# Fitting an antibody to a translation elongation factor-like protein

How does an antibody cover a nonpolar patch ringed by charges? This site on a translation elongation factor-like protein has aromatic and aliphatic side chains on its strands, with lysines and arginines nearby. Burying nonpolar surface is generally favorable, but taking water away from a charged group is costly unless a partner replaces it.

The target sequence is: MSEEIIGVVKTYFSKVGVAALEVTHGKISLGNTLKIKGHTTHFEMTVGSMQKDKQAILEAEIGDVIGIKVPERVRENDTVIKVTP

The starting antibody Fv is: VH: EVQLQQSGGELAKPGASVKMSCKSSGYDFILHEMHWAKQAAGAGLEWIGYIAEFLDEIAYNAAFKGKATLAADKSSSTAYMAAAALTSEDSAVYYCARVYDSALEYWGQGTTLTVSS VL: DVLMTQAPLTLPVSLGDQASISCRSSQALLNSDGDTLLEWYLQKPGQSPALLIYKVSNRASGVPDRFSGSGSGTDFTLKISRVEAEDLGVYYCFQNLYEPLTFGGGTKLEIK

In silico complex, binder last:
């Protein structure tokens, strides 16, 4: 198991359960496992879908700001970690 | 620092349309909801709706459907509210307000619309 | 629509008094995260509304600790421990859970 910090939470849209994430390192692809951690935040999730510029995408790269549905509330500046087996 | 600068006051005749603006700075415009509210003279606040550019989502209070149209231009970081088929009942101050952590933390200074009777 | 009912409509005070403003919602405002989305705003004369309290009891940045919010279910209260001149204006409660989002009718805090 390896963990790589790949991004940061920019905002959370509570009414629809969507986080806006910025990719700061590496890449995120559909099916990846993410861990989101902050002072009040700690959970894992599987990336089921991603959006960039209102379009579905398969992979997000450094500099992208993407929308992802999250199972729990996240907060601005929470750390996004990619977990690989 | 977050700032919301609204367009200047408007005088309109009944039946006309108006388009007012809310220019934002100090934050990434597309990442936050922009809400609009109406306050008629001597009255309280009434929520009009919001636009969430990042989500491609707009919601309206049913009382304002057909009256108000919300839009955004991300290249200029400006949100717009248009009002059509104006009557004297549309005379009010209109505010834009930005959500932070689910609350309306930042407000514009208001745009006064006066519709002649 | 969720009805937000404030009392009193006008609250005359002397400077230094404690003030208490009531807000009642027609239904509970609890979301799936366990937060109650009840907010308080102050509109000072000639100004835009400003956020005071969010999620019932959390003070917004820069809001003095003489302001406190409380409540649960459908009954909420804003208290000001020692009214100062800068606190005068109209107070609105606001529910931020059910569309259309709705304000209370306002409570005008004014000098006796």
């Amino acid at each position: 198991m390896s963990e790589e910090i790949i991004g940061v939470v920019k905002t959370y849209f509570s009414k629809v359960g969507v986080a806006a994430l910025e990719v700061t390192h590496g890449k995120i692809s559909l099916g990846n496992t993410l861990k989101i951690k902050g002072h009040t935040t700690h959970f894992e999730m599987t990336v089921g879908s991603m959006q960039k510029d209102k379009q579905a995408i398969l992979e997000a790269e450094i500099g992208d700001v993407i929308g992802i549905k999250v199972p729990e509330r996240v907060r601005e500046n929470d750390t996004v970690i990619k977990v690989t087996p | 620092e977050v700032q919301l600068q609204q367009s200047g006051g408007e005088l309109a005749k009944p039946g006309a349309s108006v388009k007012m603006s809310c220019k934002s700075s100090g934050y990434d415009f597309i990442l936050h909801e922009m809400h609009w509210a109406k306050q008629a003279a001597g009255a309280g606040l009434e929520w009009i709706g919001y636009i969430a550019e990042f989500l491609d989502e707009i919601a309206y209070n049913a009382a304002f459907k057909g009256k108000a149209t919300l839009a955004a231009d991300k290249s200029s970081s400006t949100a717009y509210m248009a009002a059509a088929a104006l009557t004297s009942e549309d005379s009010a101050v209109y505010y834009c307000a930005r959500v932070y952590d689910s609350a309306l933390e930042y407000w514009g200074q208001g745009t006064t619309l006066t519709v002649s009777s | 629509d969720v009805l937000m009912t404030q009392a009193p409509l006008t609250l005359p005070v002397s400077l230094g008094d404690q003030a208490s403003i009531s807000c009642r919602s027609s239904q509970a405002l609890l979301n799936s995260d366990g937060d109650t989305l009840l907010e308080w705003y102050l509109q000072k004369p000639g100004q835009s509304p400003a956020l005071l309290i969010y999620k019932v009891s959390n003070r917004a940045s820069g809001v003095p600790d003489r302001f406190s919010g409380s409540g649960s279910g459908t009954d909420f209260t804003l208290k000001i421990s020692r009214v100062e001149a800068e606190d005068l204006g109209v107070y609105y409660c606001f529910q931020n859970l059910y569309e259309p989002l709705t304000f209370g009718g306002g409570t005008k805090l004014e000098i006796k």

Every structure and outcome here comes from computer prediction, with no laboratory measurement behind it. Binder residues carry H: for the heavy chain or L: for the light chain, and target residues have no prefix. Numbering runs sequentially along each chain, without an antibody numbering scheme. Each variant is built from and compared with the working design, the best one so far.

In the starting model, H:F54 lies against F13, A20, V65, I66 and G67, with H:L55 beside it on F13 and V18. H:E33 also touches F13, and H:L31 rests on K10. Salt bridges join H:E53 and H:D56 to K54, and H:D101 to R73. In the light chain, L:N96 hydrogen-bonds to K15, L:L101 leans against the same lysine, and L:K55 sits near the like charges of R73 and R75.

## CDR-H1 and CDR-H2 against the strands

What happens when H:L31->S is paired with H:E53->P? Predicted binding is much weaker. The leucine in CDR-H1 rests on K10 and the glutamate in CDR-H2 pairs with K54. Serine offers less nonpolar surface, while proline removes the charge and restricts the backbone. Either could matter, but the variant cannot be placed reliably on the target, so its contacts are unknown.

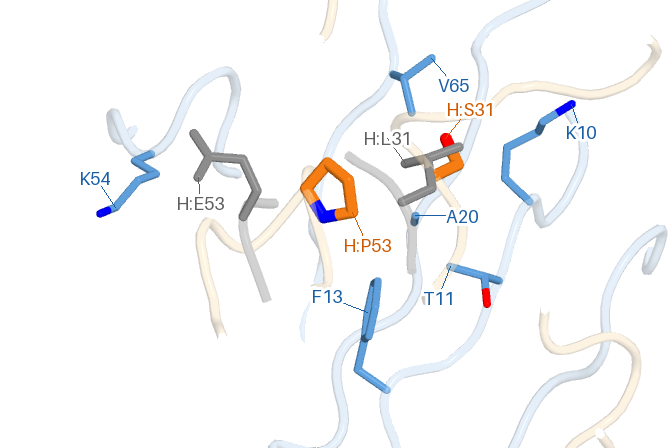
H:L31->S and H:E53->P near K10, F13 and K54, with old side chains in gray, new ones in orange and target residues in blue. Throughout, dashed lines are the polar contacts of just the one model drawn; the text counts only contacts that most of the models share.

How does H:E53->P fare alongside H:F54->R? This variant comes out far behind in the prediction, with no dependable binding position. Besides giving up the acid facing K54, it replaces the ring that covers the F13 patch with a positive side chain. Arginine plausibly suits neither that nonpolar surface nor the nearby lysine, though the effects of the two swaps cannot be separated.

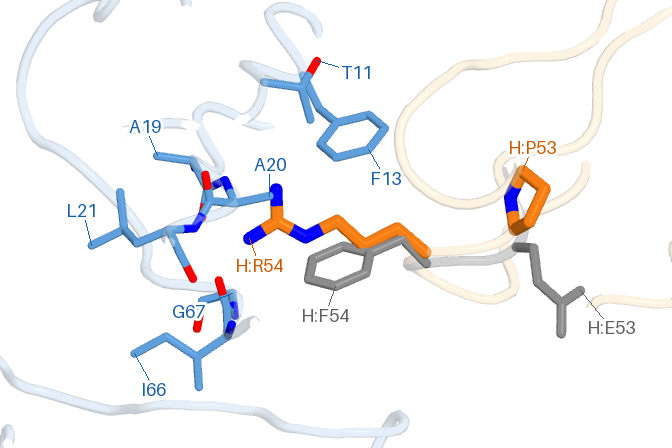
H:F54->R and H:E53->P, laid onto the earlier design's pose, near F13, A20, I66 and G67.

What about H:L31->I with H:F54->Y? The modelled interface deteriorates sharply, and its geometry becomes uncertain. Isoleucine moves the branch point of the side chain that meets K10, and tyrosine adds a hydroxyl to the ring on the F13 patch. A buried hydroxyl without a partner would be costly, but the isoleucine may share responsibility. Chemical resemblance is no guarantee that a swap is tolerated.

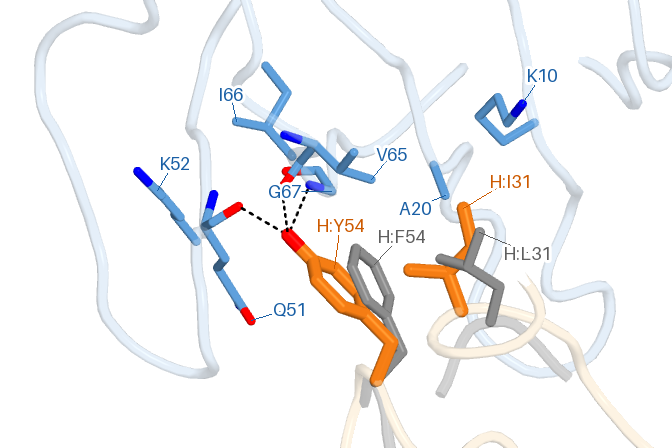
H:F54->Y and H:L31->I, shown with K10, A20, V65, I66 and G67.

Where does H:E53->P with H:L55->F lead? The pair is expected to reduce affinity. The acid that bridges to K54 is removed, and the leucine on F13 and V18 becomes a larger, stiffer ring. Crowding is possible, although the prediction offers no trustworthy arrangement in which to check it.

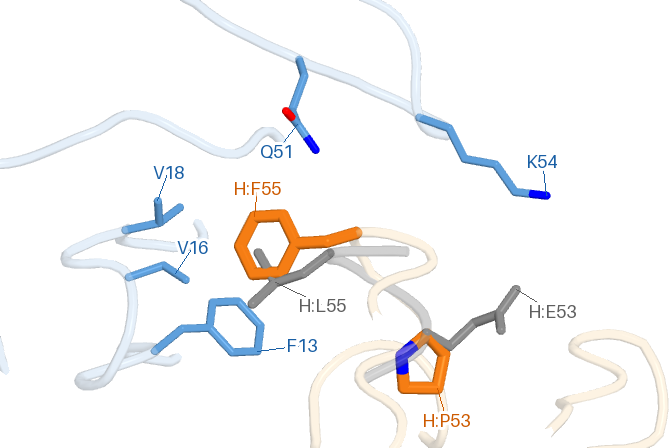
H:L55->F and H:E53->P beside F13, V16, V18 and K54.

And if the same positions take H:E53->V and H:L55->Y? Computed binding goes down, again without a settled placement. Valine cannot pair with K54, and tyrosine brings bulk and polarity to the leucine's nonpolar seat. Proline is therefore not required for a setback here, though the lost charge and the larger ring remain entangled. The starting antibody is still the working design.

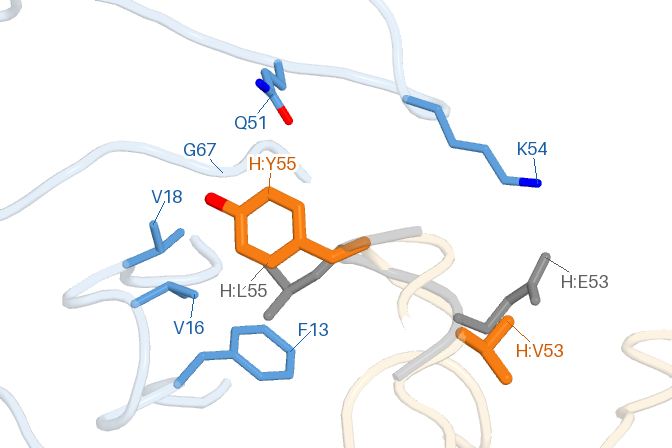
H:L55->Y and H:E53->V, drawn with F13, V16, V18 and K54.

## CDR-H1 and CDR-H3 near the target's loops

What follows from H:E33->P together with H:S102->D? The modelled interface improves, and both swaps enter the working design. In CDR-H1, proline touches F13 as the glutamate does, but without holding a charge beside the ring. In CDR-H3, the serine has no consistent partner, whereas the aspartate hydrogen-bonds to S14 and forms a salt bridge with R73. Both changes make chemical sense, and neither can claim the gain alone.

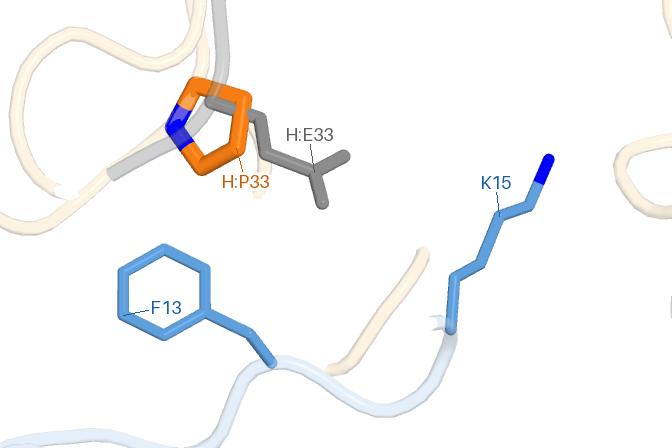
H:E33->P next to F13 and K15.

Does H:E105->D in CDR-H3 make a difference? Predicted binding is stronger, and the swap is kept. Neither acid makes lasting contact with the target, but H:Y100 now settles against E76. Shortening the side chain by one carbon may adjust how the loop sits, which would make the benefit indirect.

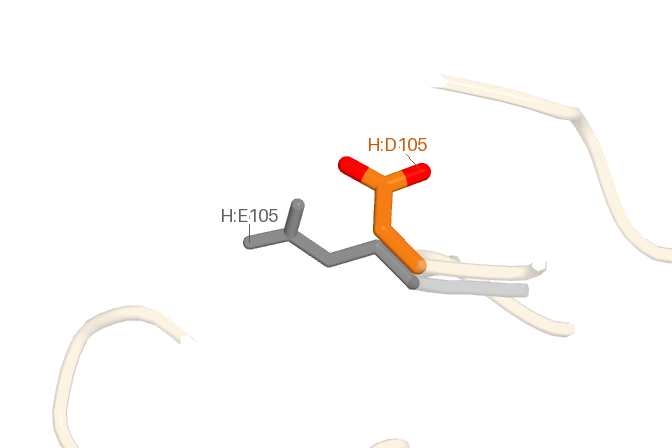
H:E105->D, with no target residue close enough to be drawn.

## The light chain beside Y12, K15 and R73

How does the interface respond to L:S32->K? The variant comes out ahead in the prediction and becomes the working design. This CDR-L1 serine has no persistent target contact, and the lysine only grazes S14, K15, V16 and G17. Its longer reach may let it find polar groups along that stretch, but such faint contacts do not fully explain the gain.

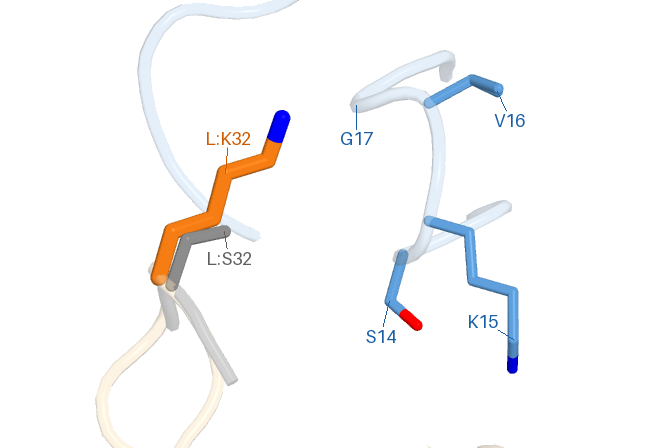
L:S32->K alongside S14, K15, V16 and G17.

What does L:D35->L do in the same loop? Computed binding is about level, so the working design keeps its aspartate. A salt bridge with R73 gives way to leucine resting against that arginine, while L:D33 loses its hydrogen bond and packing with Y12. The new nonpolar contact may roughly offset those losses.

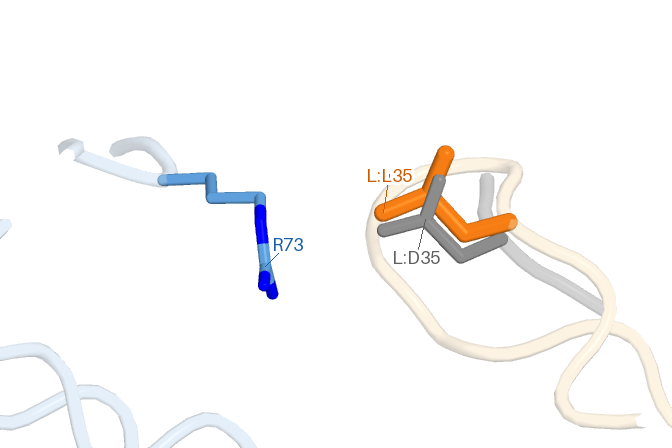
L:D35->L beside R73.

What comes of L:N96->D with L:L97->E in CDR-L3? Predicted binding is weaker, and the pair is set aside. At L:96, a backbone hydrogen bond to K15 is exchanged for a salt bridge. The leucine's glancing touch on K15 disappears, the glutamate finds no regular partner, and L:D33 no longer lies against Y12. Adjacent acids may repel each other or unsettle the loop enough to outweigh the new bridge.

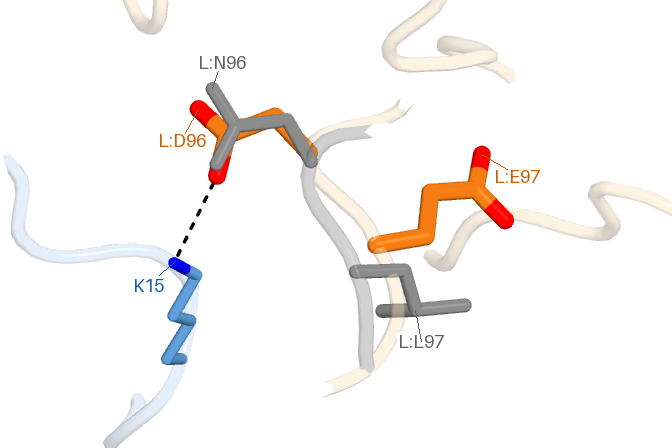
L:N96->D and L:L97->E near K15.

What is the effect of L:D33->N in CDR-L1? It is expected to reduce affinity, so the aspartate stays. That aspartate hydrogen-bonds to Y12, lies against Y12 and R73, and forms a salt bridge with R73. Asparagine keeps the hydrogen bond and still touches R73, but loses the bridge and the packing against Y12. Since the two side chains are nearly the same size, the negative charge is probably what matters.

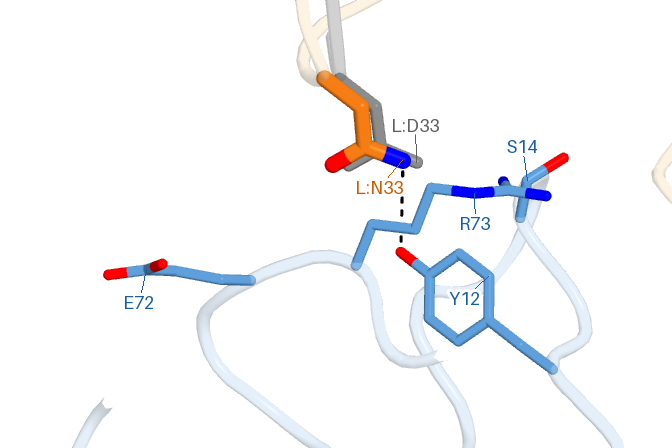
L:D33->N among Y12, S14, E72 and R73.

## The F13 patch and the R73 edge

How does CDR-H2 take H:F54->S with H:D56->V? Computed binding goes down steeply, and neither swap is kept. Where phenylalanine spans F13, A20, V65, I66 and G67, serine merely brushes F13, Q51 and K54. Valine still touches K54 but cannot reproduce the aspartate's salt bridge.

Other contacts shift too. H:Y50 meets K15, H:E53 leans on K54 and H:K74 pairs with target D53, while H:L55 loses its packing with V16 and L:D33 its packing with Y12. The scattered gains apparently cannot make up for an uncovered patch and a missing charge pair.

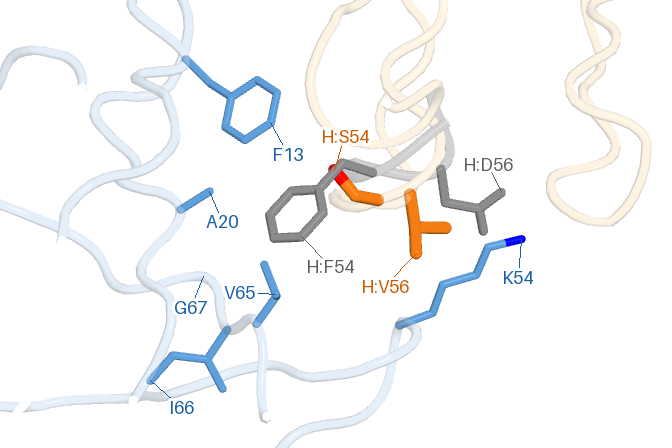
H:F54->S and H:D56->V, shown with F13, A20, K54, V65, I66 and G67.

What if CDR-L1 carries L:D35->W? The modelled interface deteriorates, leaving the working design as it is. Tryptophan lies against R73 and R75 in place of the salt bridge to R73, and L:D33 loses its packing with Y12. Leucine gives up that bridge and that packing at no clear cost, so the bulk or shape of tryptophan is the likelier problem.

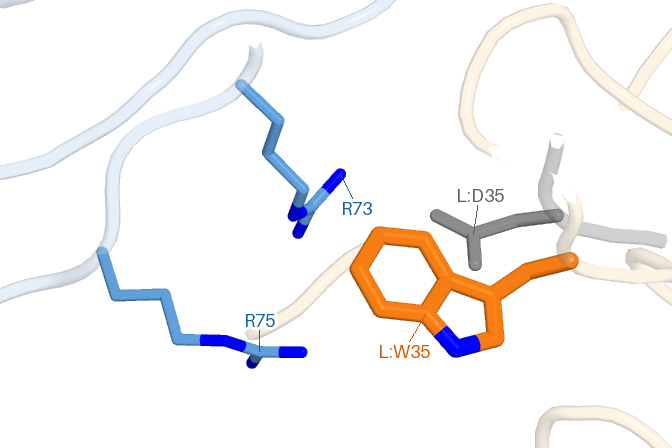
L:D35->W next to R73 and R75.

## Heavy-chain loop flanks and the K15 contact

What do H:I30->A and H:V99->D bring? Together they are expected to enhance affinity, and both are carried forward. Neither position, in CDR-H1 and CDR-H3 respectively, holds a stable target contact before or after. Elsewhere, H:E53 gains a backbone hydrogen bond to K54 and H:D102 a salt bridge with K15, while H:Y100 stops packing against E76. The loops may be settling differently, but which swap drives this is unresolved.

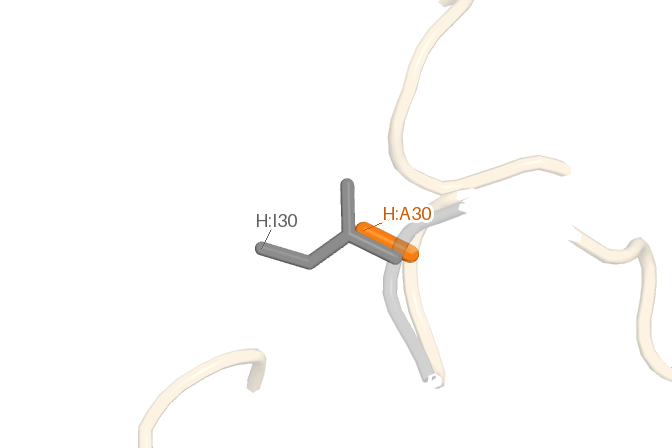
H:I30->A, with no target residue near enough to appear.

How does L:N96->D behave on its own? Predicted binding is essentially unchanged, and the asparagine stays. Both residues make a backbone hydrogen bond to K15, and aspartate replaces the asparagine's other hydrogen bond with a salt bridge, apparently an even trade. This points to L:L97->E, or the combination, as the cause of the earlier pair's setback, although the working design has changed in between.

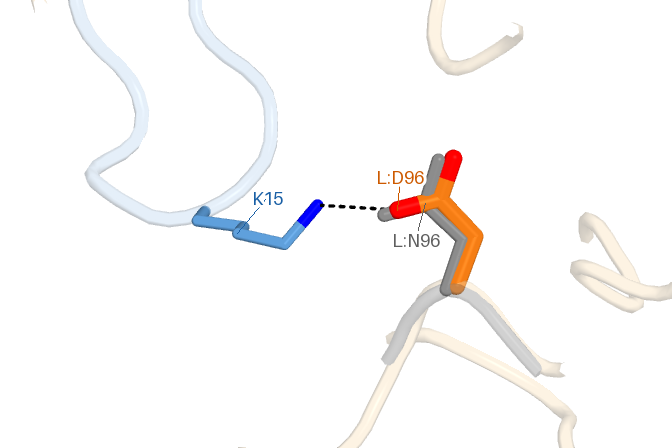
L:N96->D beside K15.

## The whole interface

The best design overall carries H:I30->A, H:E33->P, H:V99->D, H:S102->D, H:E105->D and L:S32->K. It comes out far ahead of the start in the prediction, and its interface is modelled with confidence.

Its sequence is: VH: EVQLQQSGGELAKPGASVKMSCKSSGYDFALHPMHWAKQAAGAGLEWIGYIAEFLDEIAYNAAFKGKATLAADKSSSTAYMAAAALTSEDSAVYYCARDYDDALDYWGQGTTLTVSS VL: DVLMTQAPLTLPVSLGDQASISCRSSQALLNKDGDTLLEWYLQKPGQSPALLIYKVSNRASGVPDRFSGSGSGTDFTLKISRVEAEDLGVYYCFQNLYEPLTFGGGTKLEIK

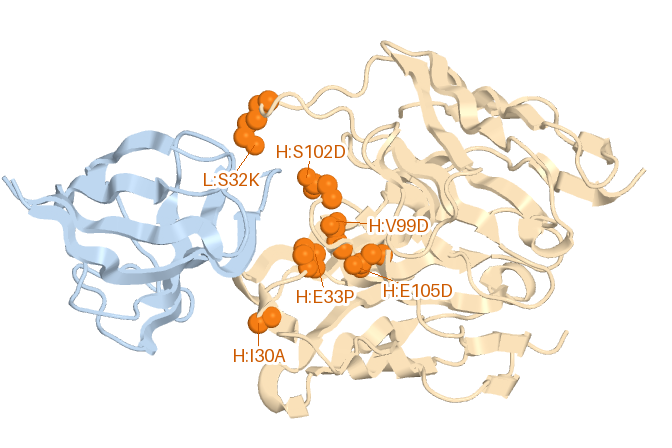
The final complex, with the target in pale blue, the binder in pale orange and side chains that differ from the start as orange spheres.

On the strands, the predictions favor nonpolar cover: phenylalanine at H:54 across F13, A20 and V65 to G67, leucine at H:55 on F13, V16 and V18, leucine at H:31 on K10 and T11, and proline at H:33 on F13. Every variant that replaces H:F54 falls far behind in predicted binding, though each also carries a second swap.

Around that patch, they favor acids within reach of the basic residues. H:E53 and H:D56 pair with K54, H:D101 pairs with R73, and H:D102 engages S14 and K15. L:D33 sits against Y12 and R73 and is preferred to asparagine, although its salt bridge is not evident in the final model. Hydrogen bonds complete the rim, from H:Y100 to E76, from L:K32 to the backbone of S14, and from L:N96 to K15, where aspartate serves about equally. Away from direct contact, the predictions prefer aspartate at H:105 and the combination of H:A30 and H:D99.

They argue against polar replacements for H:F54, removing the H:E53 charge while enlarging H:L55, tryptophan at L:35, and acids at both L:96 and L:97. Despite the target's basic rim, extra negative charge does not always strengthen predicted binding, so each acid has to be judged by where it sits.